How does a small protein hold on to a surface that is greasy in the middle and charged around the edge? The target here, a nuclease from Alphaproteobacteria, poses that problem. At the chosen site, its Tyr17, Cys25 and Trp35 offer nonpolar and aromatic surface. Around them sit acids (Asp33, Glu37, Glu47, Glu61, Asp79) and bases (Lys57, Arg80), so a charge that helps at one spot may hurt a short distance away. The structures and binding effects described here, however plausible, are computed and not measured.

Target sequence: MPAYLQNGSRFTGPVSYVGDGDSLCVALGASTDRWVEVRLEDFYAPELHAPGGAQAKAALERIASGKTISCIADHQSHDRVVARCALGGRSVGDMMRAAGISEGGNGR

The binder is a three-helix miniprotein. Its second helix (residues 29 to 48) and third helix (residues 71 to 89) supply the contacts, while the first helix stays off the target.

Starting binder sequence: SEKEKLKKAAKRLLELFEIIEKNKVNISEDLEIEFKFIENLIESFYKRYGKSFLSYSENIFDGKSKGDEKFILKLADFAQKKAKRLLSRILSQ

Co-folded model of the target and the binder:
């Protein structure tokens, strides 16, 4: 895990893992010590095991897995960085909504 | 061998998860979120790669493996490190 990312910090890298419809990892280097665990600031996916959760995870995988995204951190809590992320200048959250994924999370 | 490394990684992940389960009592909301993330990672890892972990040597010798060994080991390493950090935070709370 990299050092704590301050508000406004920018980071870029390939998406190495998708946890659910609003959580993923961005690899800042080859070592897993350089993976940043991201919670998307601007998209609230259904919980993984709730209705729509598996579909949201699959959509985020299709959109972002293996691709290089650029993120701006809002804050970090333990390992989790809350951030807005973009792919080719387009918000990943907006891409999820454009893919028809309904938001249903609890905002966390 | 890579097969033995994957078997050891799978067993170690399950052991760490069990220790975390036994020690997570009255943990903070932020640590519950950390636990949920690692829980989803372990579950997704086993759903996607679980048979590979448990029968990895058989799949390799039978030619059924897709050749993702390096990534699977890397993901297992990430999971182990995160689980250790979570346990440390729980025990120091």
């Amino acid at each position: 895990m990299p050092a704590y990312l301050q508000n406004g910090s920018r980071f870029t890298g390939p998406v190495s893992y998708v946890g659910d419809g609003d959580s993923l990892c961005v690899a800042l280097g080859a070592s897993t010590d350089r993976w940043v665990e991201v919670r998307l600031e601007d998209f609230y996916a259904p919980e993984l095991h709730a209705p729509g959760g598996a579909q949201a995870k699959a959509a985020l995988e299709r959109i972002a897995s293996g691709k290089t995204i650029s993120c701006i951190a809002d804050h970090q809590s333990h390992d989790r960085v809350v951030a807005r992320c973009a792919l080719g200048g387009r918000s990943v959250g907006d891409m999820m909504r454009a893919a028809g994924i309904s938001e249903g999370g609890n905002g966390r | 061998s890579e097969k033995e490394k994957l078997k050891k990684a799978a067993k170690r992940l399950l052991e760490l998860f069990e220790i975390i389960e036994k020690n997570k009592v009255n943990i903070s909301e932020d640590l519950e979120i950390e636990f949920k993330f690692i829980e989803n990672l372990i579950e997704s890892f086993y759903k996607r790669y679980g048979k590979s972990f448990l029968s990895y040597s058989e799949n390799i010798f039978d030619g059924k493996s897709k050749g993702d060994e390096k990534f699977i080991l890397k993901l297992a390493d990430f999971a182990q490190k995160k689980a250790k950090r979570l346990l440390s935070r729980i025990l120091s709370q």

Would aspartate in place of Glu18 and tyrosine in place of Ser44 strengthen how the binder grips the target? Glu18, on helix 1, has no steady contact; Ser44, on helix 2, only grazes the target's Tyr17 and Lys57. Yes, binding is predicted to strengthen, and this becomes the best design so far. Tyr44 now rests against the target's Tyr17, while Asp18 still touches nothing and binder Glu29 loses its contact with the target's Arg108. A likely reason is that a large aromatic ring covers more of Tyr17 than serine can, though the swaps are tested together.

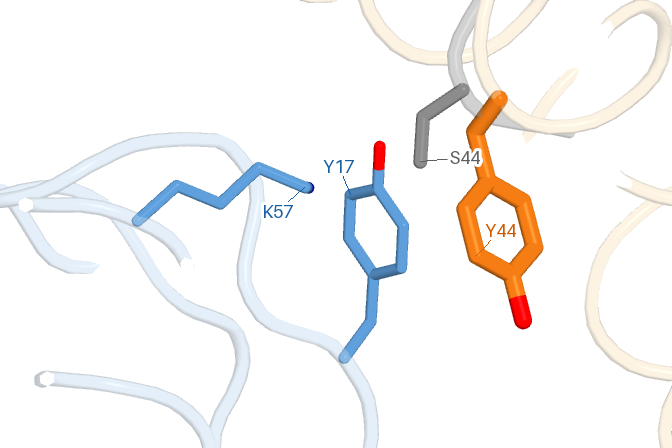
Tyrosine (orange) in place of Ser44 (gray), with the target's Tyr17 and Lys57 in blue. Here and below, any dashes link polar atoms that lie close in one sampled model; the text goes by what most predictions agree on, which may be fewer bonds.

Weaker or stronger: the binder with histidine in place of Lys74, asparagine in place of Lys82 and tyrosine in place of Arg85? All three sit on helix 3. The side chain of Lys74 hydrogen-bonds to the backbone of the target's Ala30 and lies against Thr32 and Trp35. Lys82 forms salt bridges with the target's Glu37 and Asp79, and Arg85 forms another with Asp79. Much weaker, by prediction, so the best design so far stands. The model no longer settles on a trustworthy placement, so there are no new contacts to read. The loss of positive charge facing Glu37 and Asp79 probably contributes.

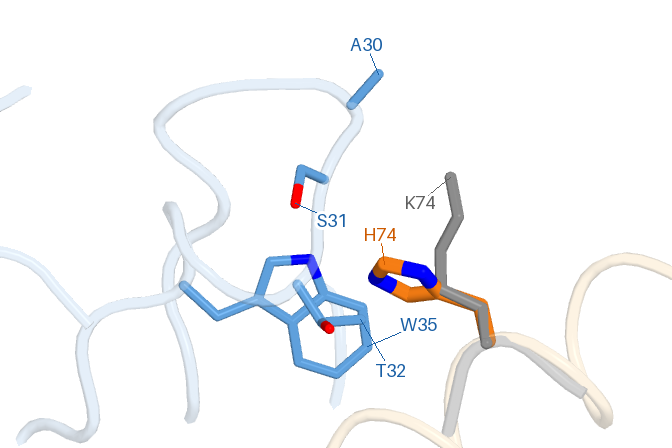
Histidine in place of Lys74, laid onto the earlier design's pose, with the target's Ala30, Ser31, Thr32 and Trp35.

Is binding to the target preserved in the variant with glutamine in place of Leu31 and phenylalanine in place of Leu41? Both leucines are on helix 2, Leu31 against the target's His78 and Leu41 against its Tyr17. No, it is predicted to be greatly reduced, and the swaps are dropped. Again no reliable pose emerges. Phenylalanine may be too bulky where leucine sits against Tyr17, but the pair cannot be separated.

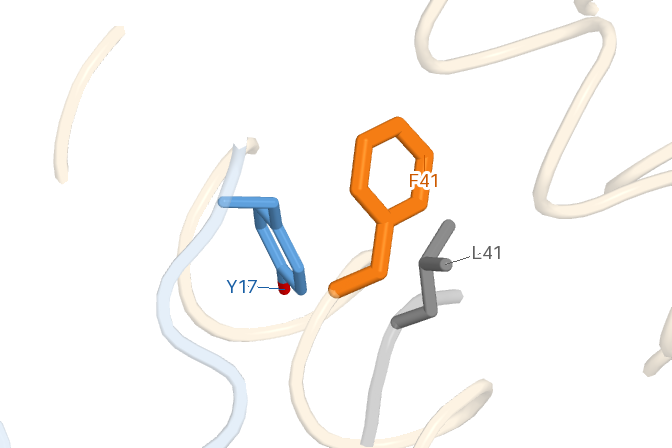
Phenylalanine in place of Leu41, with the target's Tyr17.

Suppose histidine were introduced in place of both Phe78 and Lys82. What would happen to the binder's grip? On helix 3, Phe78 lies against the target's Cys25, Thr32 and Trp35, and Lys82 pairs with its Glu37 and Asp79. The grip would probably weaken severely, and the best design so far is unchanged. The modelled complex loses its definite arrangement. Histidine is smaller and more polar than phenylalanine, and usually carries less positive charge than lysine, so it plausibly suits neither place.

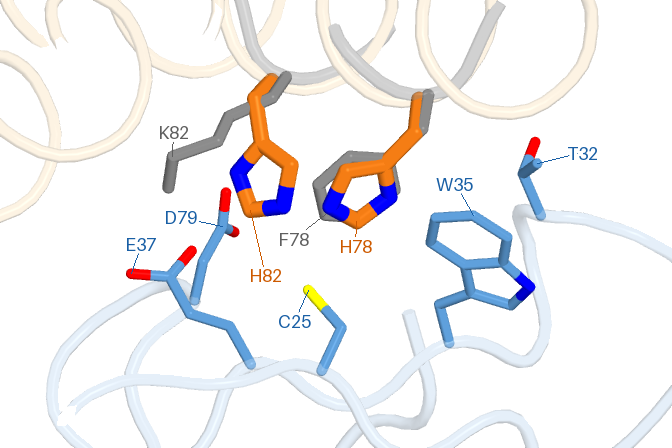
Histidine in place of Phe78 and of Lys82, laid onto the earlier design's pose, with the target's Cys25, Thr32, Trp35, Glu37 and Asp79.

Would arginine in place of Asp30, methionine in place of Lys36 and threonine in place of Arg89 strengthen how the binder grips the target? On helix 2, Asp30 hydrogen-bonds to the target's Ser77 and forms a salt bridge with its Arg80, while Lys36 just brushes Glu47. On helix 3, Arg89 lies against His78 and pairs with Asp79. No, the predicted grip is far weaker, and none of the three is kept. The binder has no dependable pose. Arginine at position 30 would bring positive charge toward the target's own Arg80, a probable part of the trouble.

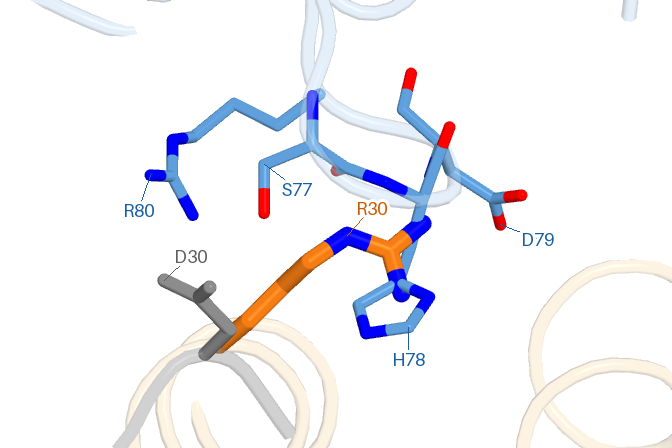
Arginine in place of Asp30, laid onto the earlier design's pose, with the target's Ser77, His78, Asp79 and Arg80.

Weaker or stronger: the binder with alanine in place of Ile33 and aspartate in place of Tyr44? Both are on helix 2. Ile33 lies against the target's Arg80, and Tyr44, gained earlier, against its Tyr17. Stronger, by prediction, and both swaps carry forward in a new best design so far. Asp44 stays against Tyr17, hydrogen-bonds to it and adds a salt bridge with the target's Lys57. Ala33 still touches Arg80. Nearby, the backbone of binder Asn40 gains a hydrogen bond to Tyr17, though Leu75 loses Trp35. The new pairing of opposite charges at Lys57 is the likeliest help, but alanine's share is unknown.

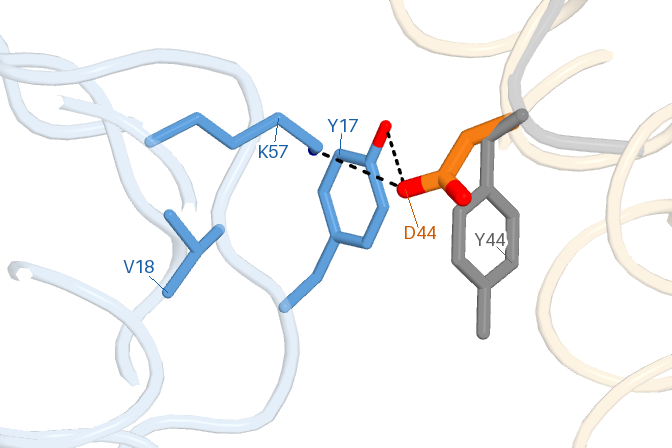
Aspartate in place of Tyr44, with the target's Tyr17, Val18 and Lys57.

Is binding to the target preserved in the variant with leucine in place of Lys36 and threonine in place of Asp44? On helix 2, Lys36 now forms a salt bridge with the target's Glu47, and Asp44 holds Tyr17 and Lys57 as just described. No, it is predicted to drop sharply, and the best design so far keeps both charged residues. Leu36 merely skims Glu47 and Arg108. Thr44 keeps a hydrogen bond to Lys57 but loses Tyr17, and Asn40's backbone bond to Tyr17 goes too, although Leu75 regains Trp35. Neither newcomer carries a charge, so two salt bridges vanish together, which probably matters.

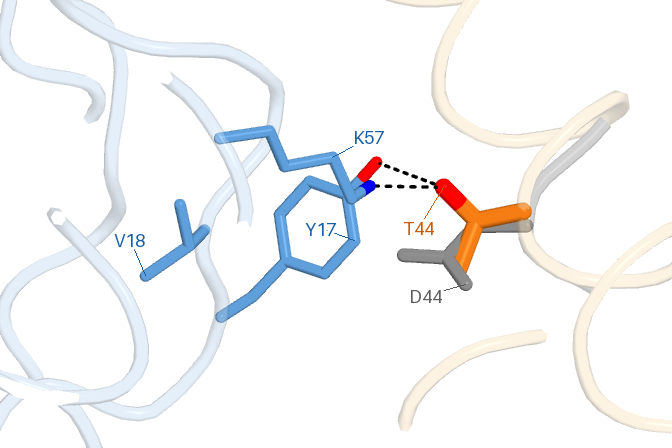
Threonine in place of Asp44, with the target's Tyr17, Val18 and Lys57.

Suppose lysine were introduced in place of Glu34 and valine in place of Lys74. What would happen to binding? Glu34, on helix 2, sits uneasily close to the target's acidic Glu37 and Asp79, yet it touches His78 and Asp79 and its side chain hydrogen-bonds to the backbone of Arg80. Lys74, on helix 3, still holds the backbone of Ala30 and lies against Thr32 and Trp35. Binding would probably weaken a great deal, so neither swap is adopted. The model finds no convincing placement. Valine cannot replace Lys74's hydrogen bond, which may be part of the cause; the swap at Glu34 may matter as well.

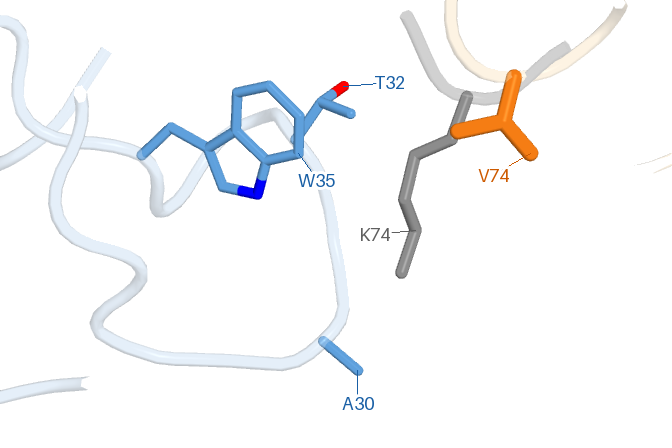
Valine in place of Lys74, laid onto the earlier design's pose, with the target's Ala30, Thr32 and Trp35.

Would arginine in place of Glu39, methionine in place of Leu41 and glutamate in place of Gln80 strengthen how the binder grips the target? Glu39 (helix 2) and Gln80 (helix 3) have no steady contact, while Leu41 (helix 2) lies against the target's Tyr17. Yes, the predicted grip improves, and all three enter the best design so far. Met41 stays against Tyr17 and its backbone hydrogen-bonds there; Arg39 lightly meets His49; Glu80 touches nothing. Elsewhere the contacts shift both ways: Phe37 reaches Gly19 and Leu24 but leaves Cys25, and Lys82 loses its salt bridge with Asp79. Methionine preserves the nonpolar contact, but the contacts do not show which swap brings the gain.

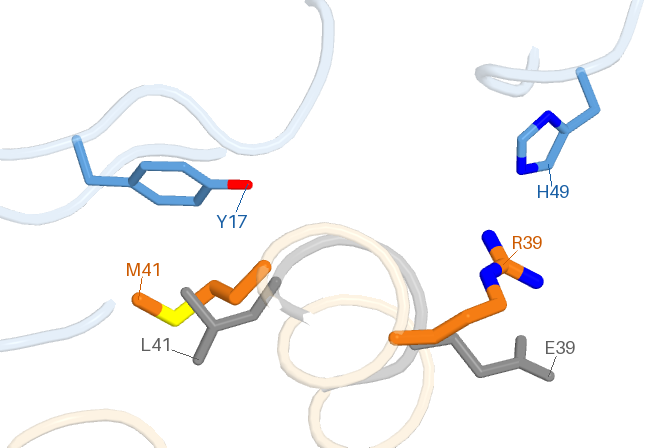
Methionine in place of Leu41 and arginine in place of Glu39, with the target's Tyr17 and His49.

Weaker or stronger: the binder with arginine in place of Glu34 and tyrosine in place of Phe37? On helix 2, Glu34 now hydrogen-bonds through its side chain to the backbone of the target's Asp79, despite the like charge there, and touches Arg80. Phe37 nestles among Tyr17, Gly19, Ser23, Leu24 and Glu37. Much weaker, by prediction, and both original residues stay. No stable arrangement is found. Arginine puts a positive charge near the target's Arg80, and that may be unwelcome, though tyrosine's added hydroxyl could be equally to blame.

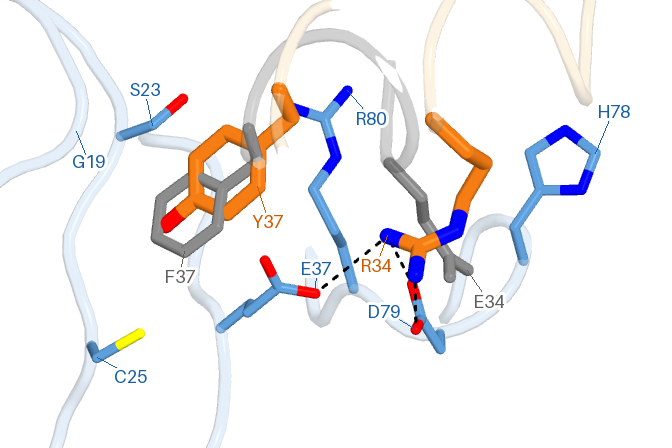
Tyrosine in place of Phe37 and arginine in place of Glu34, with the target's Gly19, Ser23, Cys25, Glu37, His78, Asp79 and Arg80.

Is binding to the target preserved in the variant with tyrosine in place of Lys36 and leucine in place of Phe78? Lys36 (helix 2) pairs with the target's Glu47; Phe78 (helix 3) covers Cys25, Thr32 and Trp35. Yes, it is essentially preserved in the prediction, but with no gain the best design so far stays as it is. Tyr36 has no steady contact. Leu78 keeps Thr32 and Trp35 and gives up Cys25, which Phe37 now meets. Lys82 regains Asp79, while Asp30 loses its salt bridge with Arg80. Leucine is still nonpolar, which probably explains why it is tolerated.

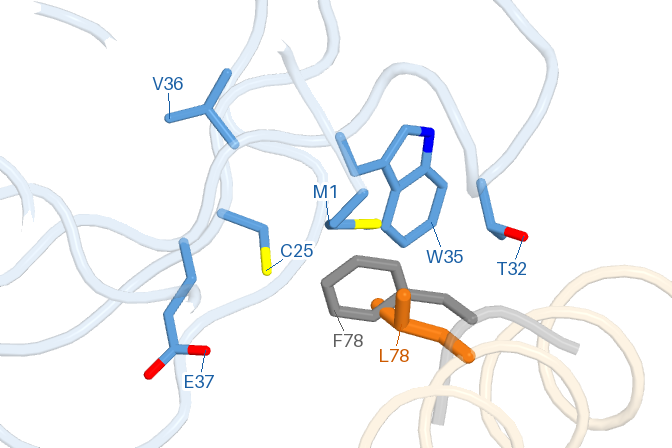
Leucine in place of Phe78, with the target's Met1, Cys25, Thr32, Trp35, Val36 and Glu37.

Suppose isoleucine were introduced in place of Glu34 and phenylalanine in place of Leu75. What would happen to binding? Glu34 (helix 2) has its hydrogen bond and its like-charge strain at the target's Asp79; Leu75 (helix 3) lies against Tyr17 and Trp35. Probably little change at all, so neither is adopted. Ile34 rests on His78 and Arg80. Phe75 keeps Tyr17 but not Trp35, which binder Phe71 now touches. Isoleucine gives up both the hydrogen bond and the repulsion, and the two may roughly cancel.

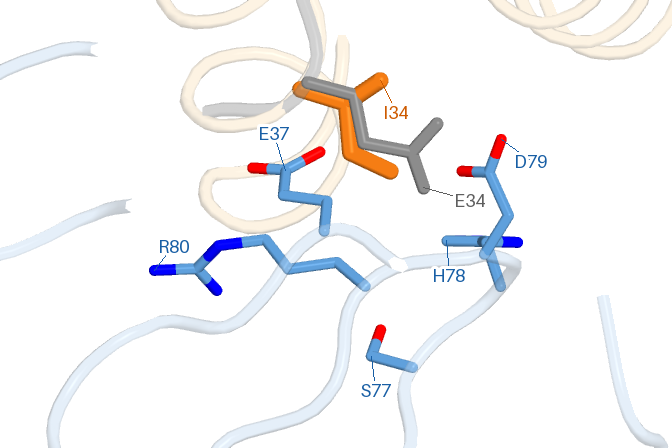
Isoleucine in place of Glu34, with the target's Glu37, Ser77, His78, Asp79 and Arg80.

Would leucine in place of Arg39 and glutamate in place of Arg48 strengthen how the binder grips the target? Both are on helix 2. Arg39 only skirts the target's His49, while Arg48 forms a salt bridge with Glu61 despite sitting near Lys57. No, the grip is predicted to weaken, and both arginines remain. Neither new residue makes a steady contact, and Leu75 also loses Trp35. Glutamate carries the same charge as Glu61, so attraction there probably gives way to repulsion.

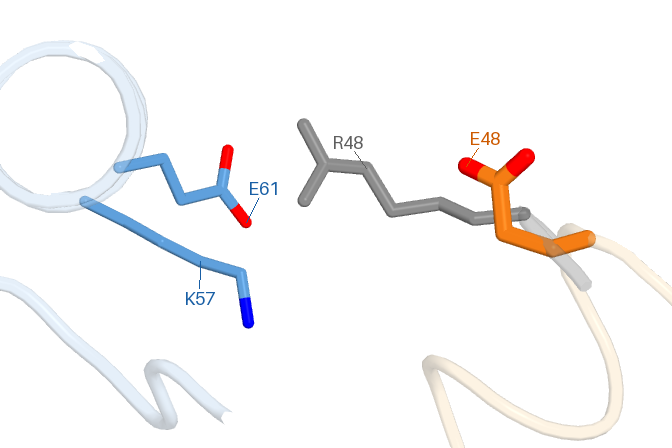
Glutamate in place of Arg48, with the target's Lys57 and Glu61.

Weaker or stronger: the binder with glutamate in place of Leu31, tyrosine in place of Phe35 and alanine in place of Arg48? All are on helix 2. Leu31 lies against the target's His78, Phe35 touches nothing steadily, and Arg48 has its mixed position between Glu61 and Lys57. Neither, by prediction, and the best design so far is kept. None of the three new residues holds a steady contact, and Glu34 loses its hydrogen bond to Asp79's backbone. Alanine removes both the attraction to Glu61 and the repulsion from Lys57, which may be why little changes.

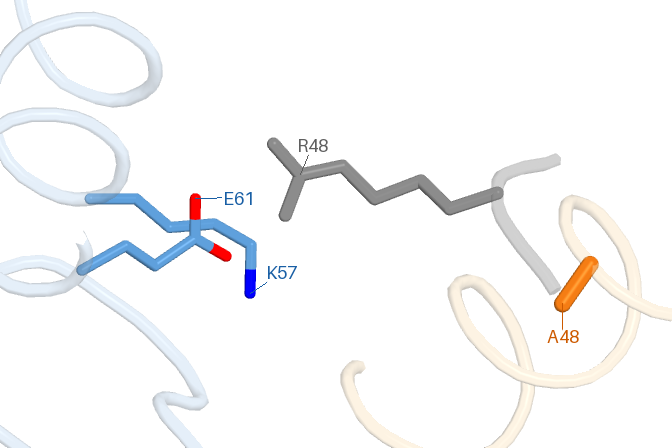
Alanine in place of Arg48, with the target's Lys57 and Glu61.

Is binding to the target preserved in the variant with tyrosine in place of Ile19, leucine in place of Lys36 and isoleucine in place of Leu75? Ile19 (helix 1) is off the target, Lys36 (helix 2) pairs with Glu47, and Leu75 (helix 3) touches Tyr17 and Trp35. No, it is predicted to be reduced, and the three are set aside. Tyr19 makes no steady contact, Leu36 only skims Glu47, and Ile75 keeps both of its partners. Helix 2 loses three hydrogen bonds: those from the backbones of Asn40 and Met41 to Tyr17, and that from Asn40's side chain to Gly19's backbone. Their loss fits the weaker prediction, but which swap causes it is unclear.

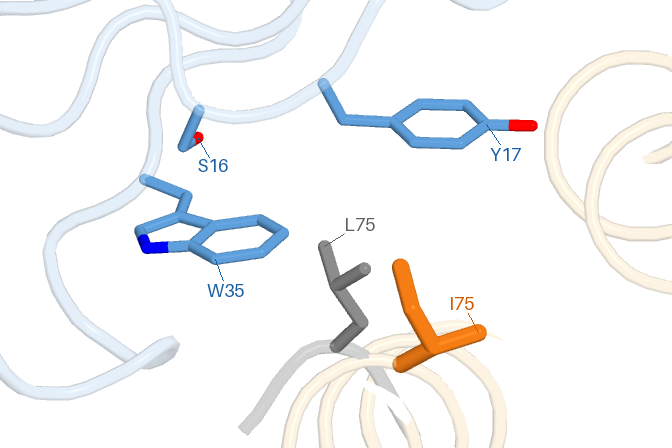
Isoleucine in place of Leu75, with the target's Ser16, Tyr17 and Trp35.

Suppose serine were introduced in place of Arg12 and lysine in place of Arg85. What would happen to binding? Arg12, on helix 1, touches nothing; Arg85, on helix 3, lies against the target's Asp79 and forms a salt bridge with it. Probably little change, so the best design so far is retained. Lys85 keeps the salt bridge, and Lys82 regains one with Asp79, while Arg48 loses Glu61 and Leu75 loses Trp35. Lysine has the same charge as arginine, which likely accounts for the tolerance.

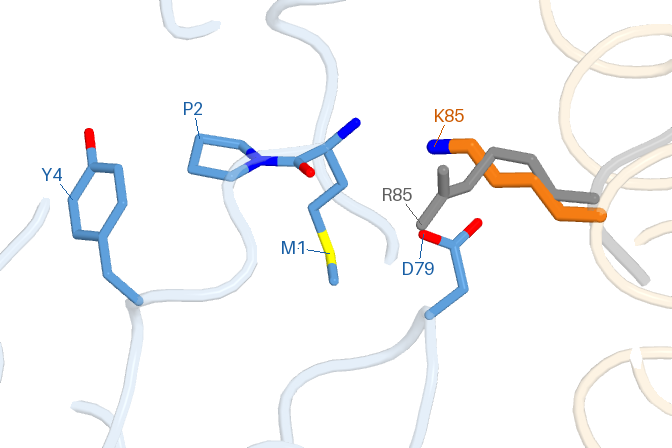
Lysine in place of Arg85, with the target's Met1, Pro2, Tyr4 and Asp79.

Would alanine in place of Arg12, glutamate in place of Leu31 and glutamate in place of Tyr56 strengthen how the binder grips the target? Arg12 (helix 1) and Tyr56 (helix 2) have no steady contact; Leu31 (helix 2) meets the target's His78. No, predicted binding stays roughly where it was, and the swaps are not kept. None of the new residues touches the target steadily, and the bonds from Glu34 to Asp79's backbone and from Arg48 to Glu61 disappear. Leu31's single contact probably contributes little.

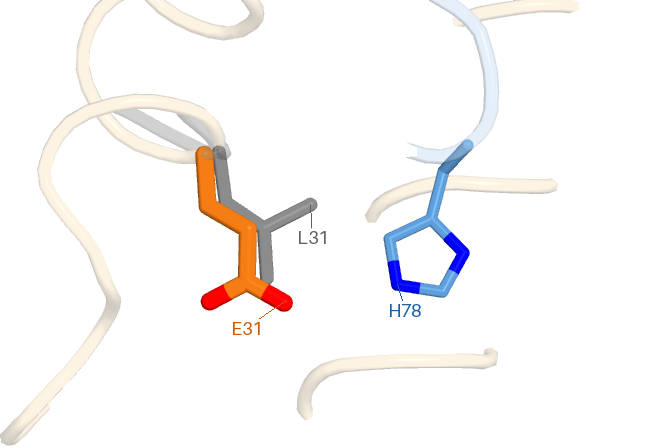
Glutamate in place of Leu31, with the target's His78.

The best design overall is therefore the one that gained Arg39, Met41 and Glu80, on top of Asp18, Ala33 and Asp44. It is predicted to bind far better than the starting design, and its modelled interface is confident.

Final binder sequence: SEKEKLKKAAKRLLELFDIIEKNKVNISEDLEAEFKFIRNMIEDFYKRYGKSFLSYSENIFDGKSKGDEKFILKLADFAEKKAKRLLSRILSQ

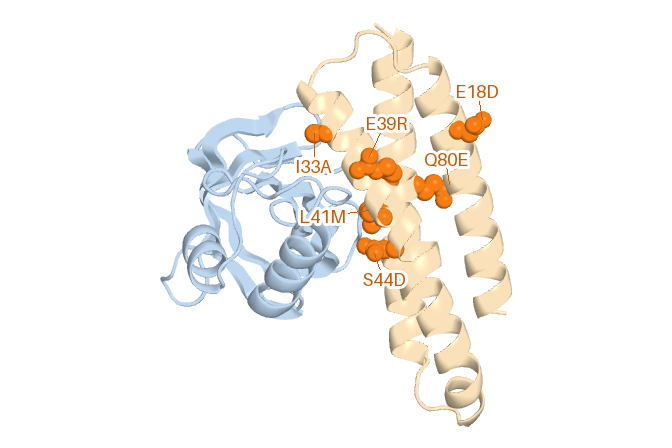
The whole final complex, with the target in pale blue, the binder in pale orange and the side chains that differ from the start as orange spheres.

What, then, does this target want from a binder? The predictions favor a nonpolar center. Phe37 and Phe78 cover the strands around Tyr17, Cys25 and Trp35; leucine is tolerated at 78, whereas histidine there and tyrosine at 37 appear only in failing combinations. Position 41 favors a flexible nonpolar side chain such as methionine, with phenylalanine suspect.

Around that center, charge should answer charge. Aspartate at 44 suits Lys57, and Asp30 suits Arg80. Positive residues at 82, 85 and 89 face the acids Glu37 and Asp79, and lysine can stand in for arginine at 85. Lys74 is best left alone, since both of its replacements belong to failing groups. At 34, the positive residues appear only in failures, while isoleucine is tolerated. At 48, alanine is tolerated but glutamate, near Glu61, comes with a loss. Lys36 is less certain: leucine and methionine there accompany losses, yet tyrosine does not.

Because most swaps are tested in groups, these remain leanings, not proofs. The safest reading is to keep the center nonpolar, match each charge to its neighbor, and expect little from positions that never touch the target.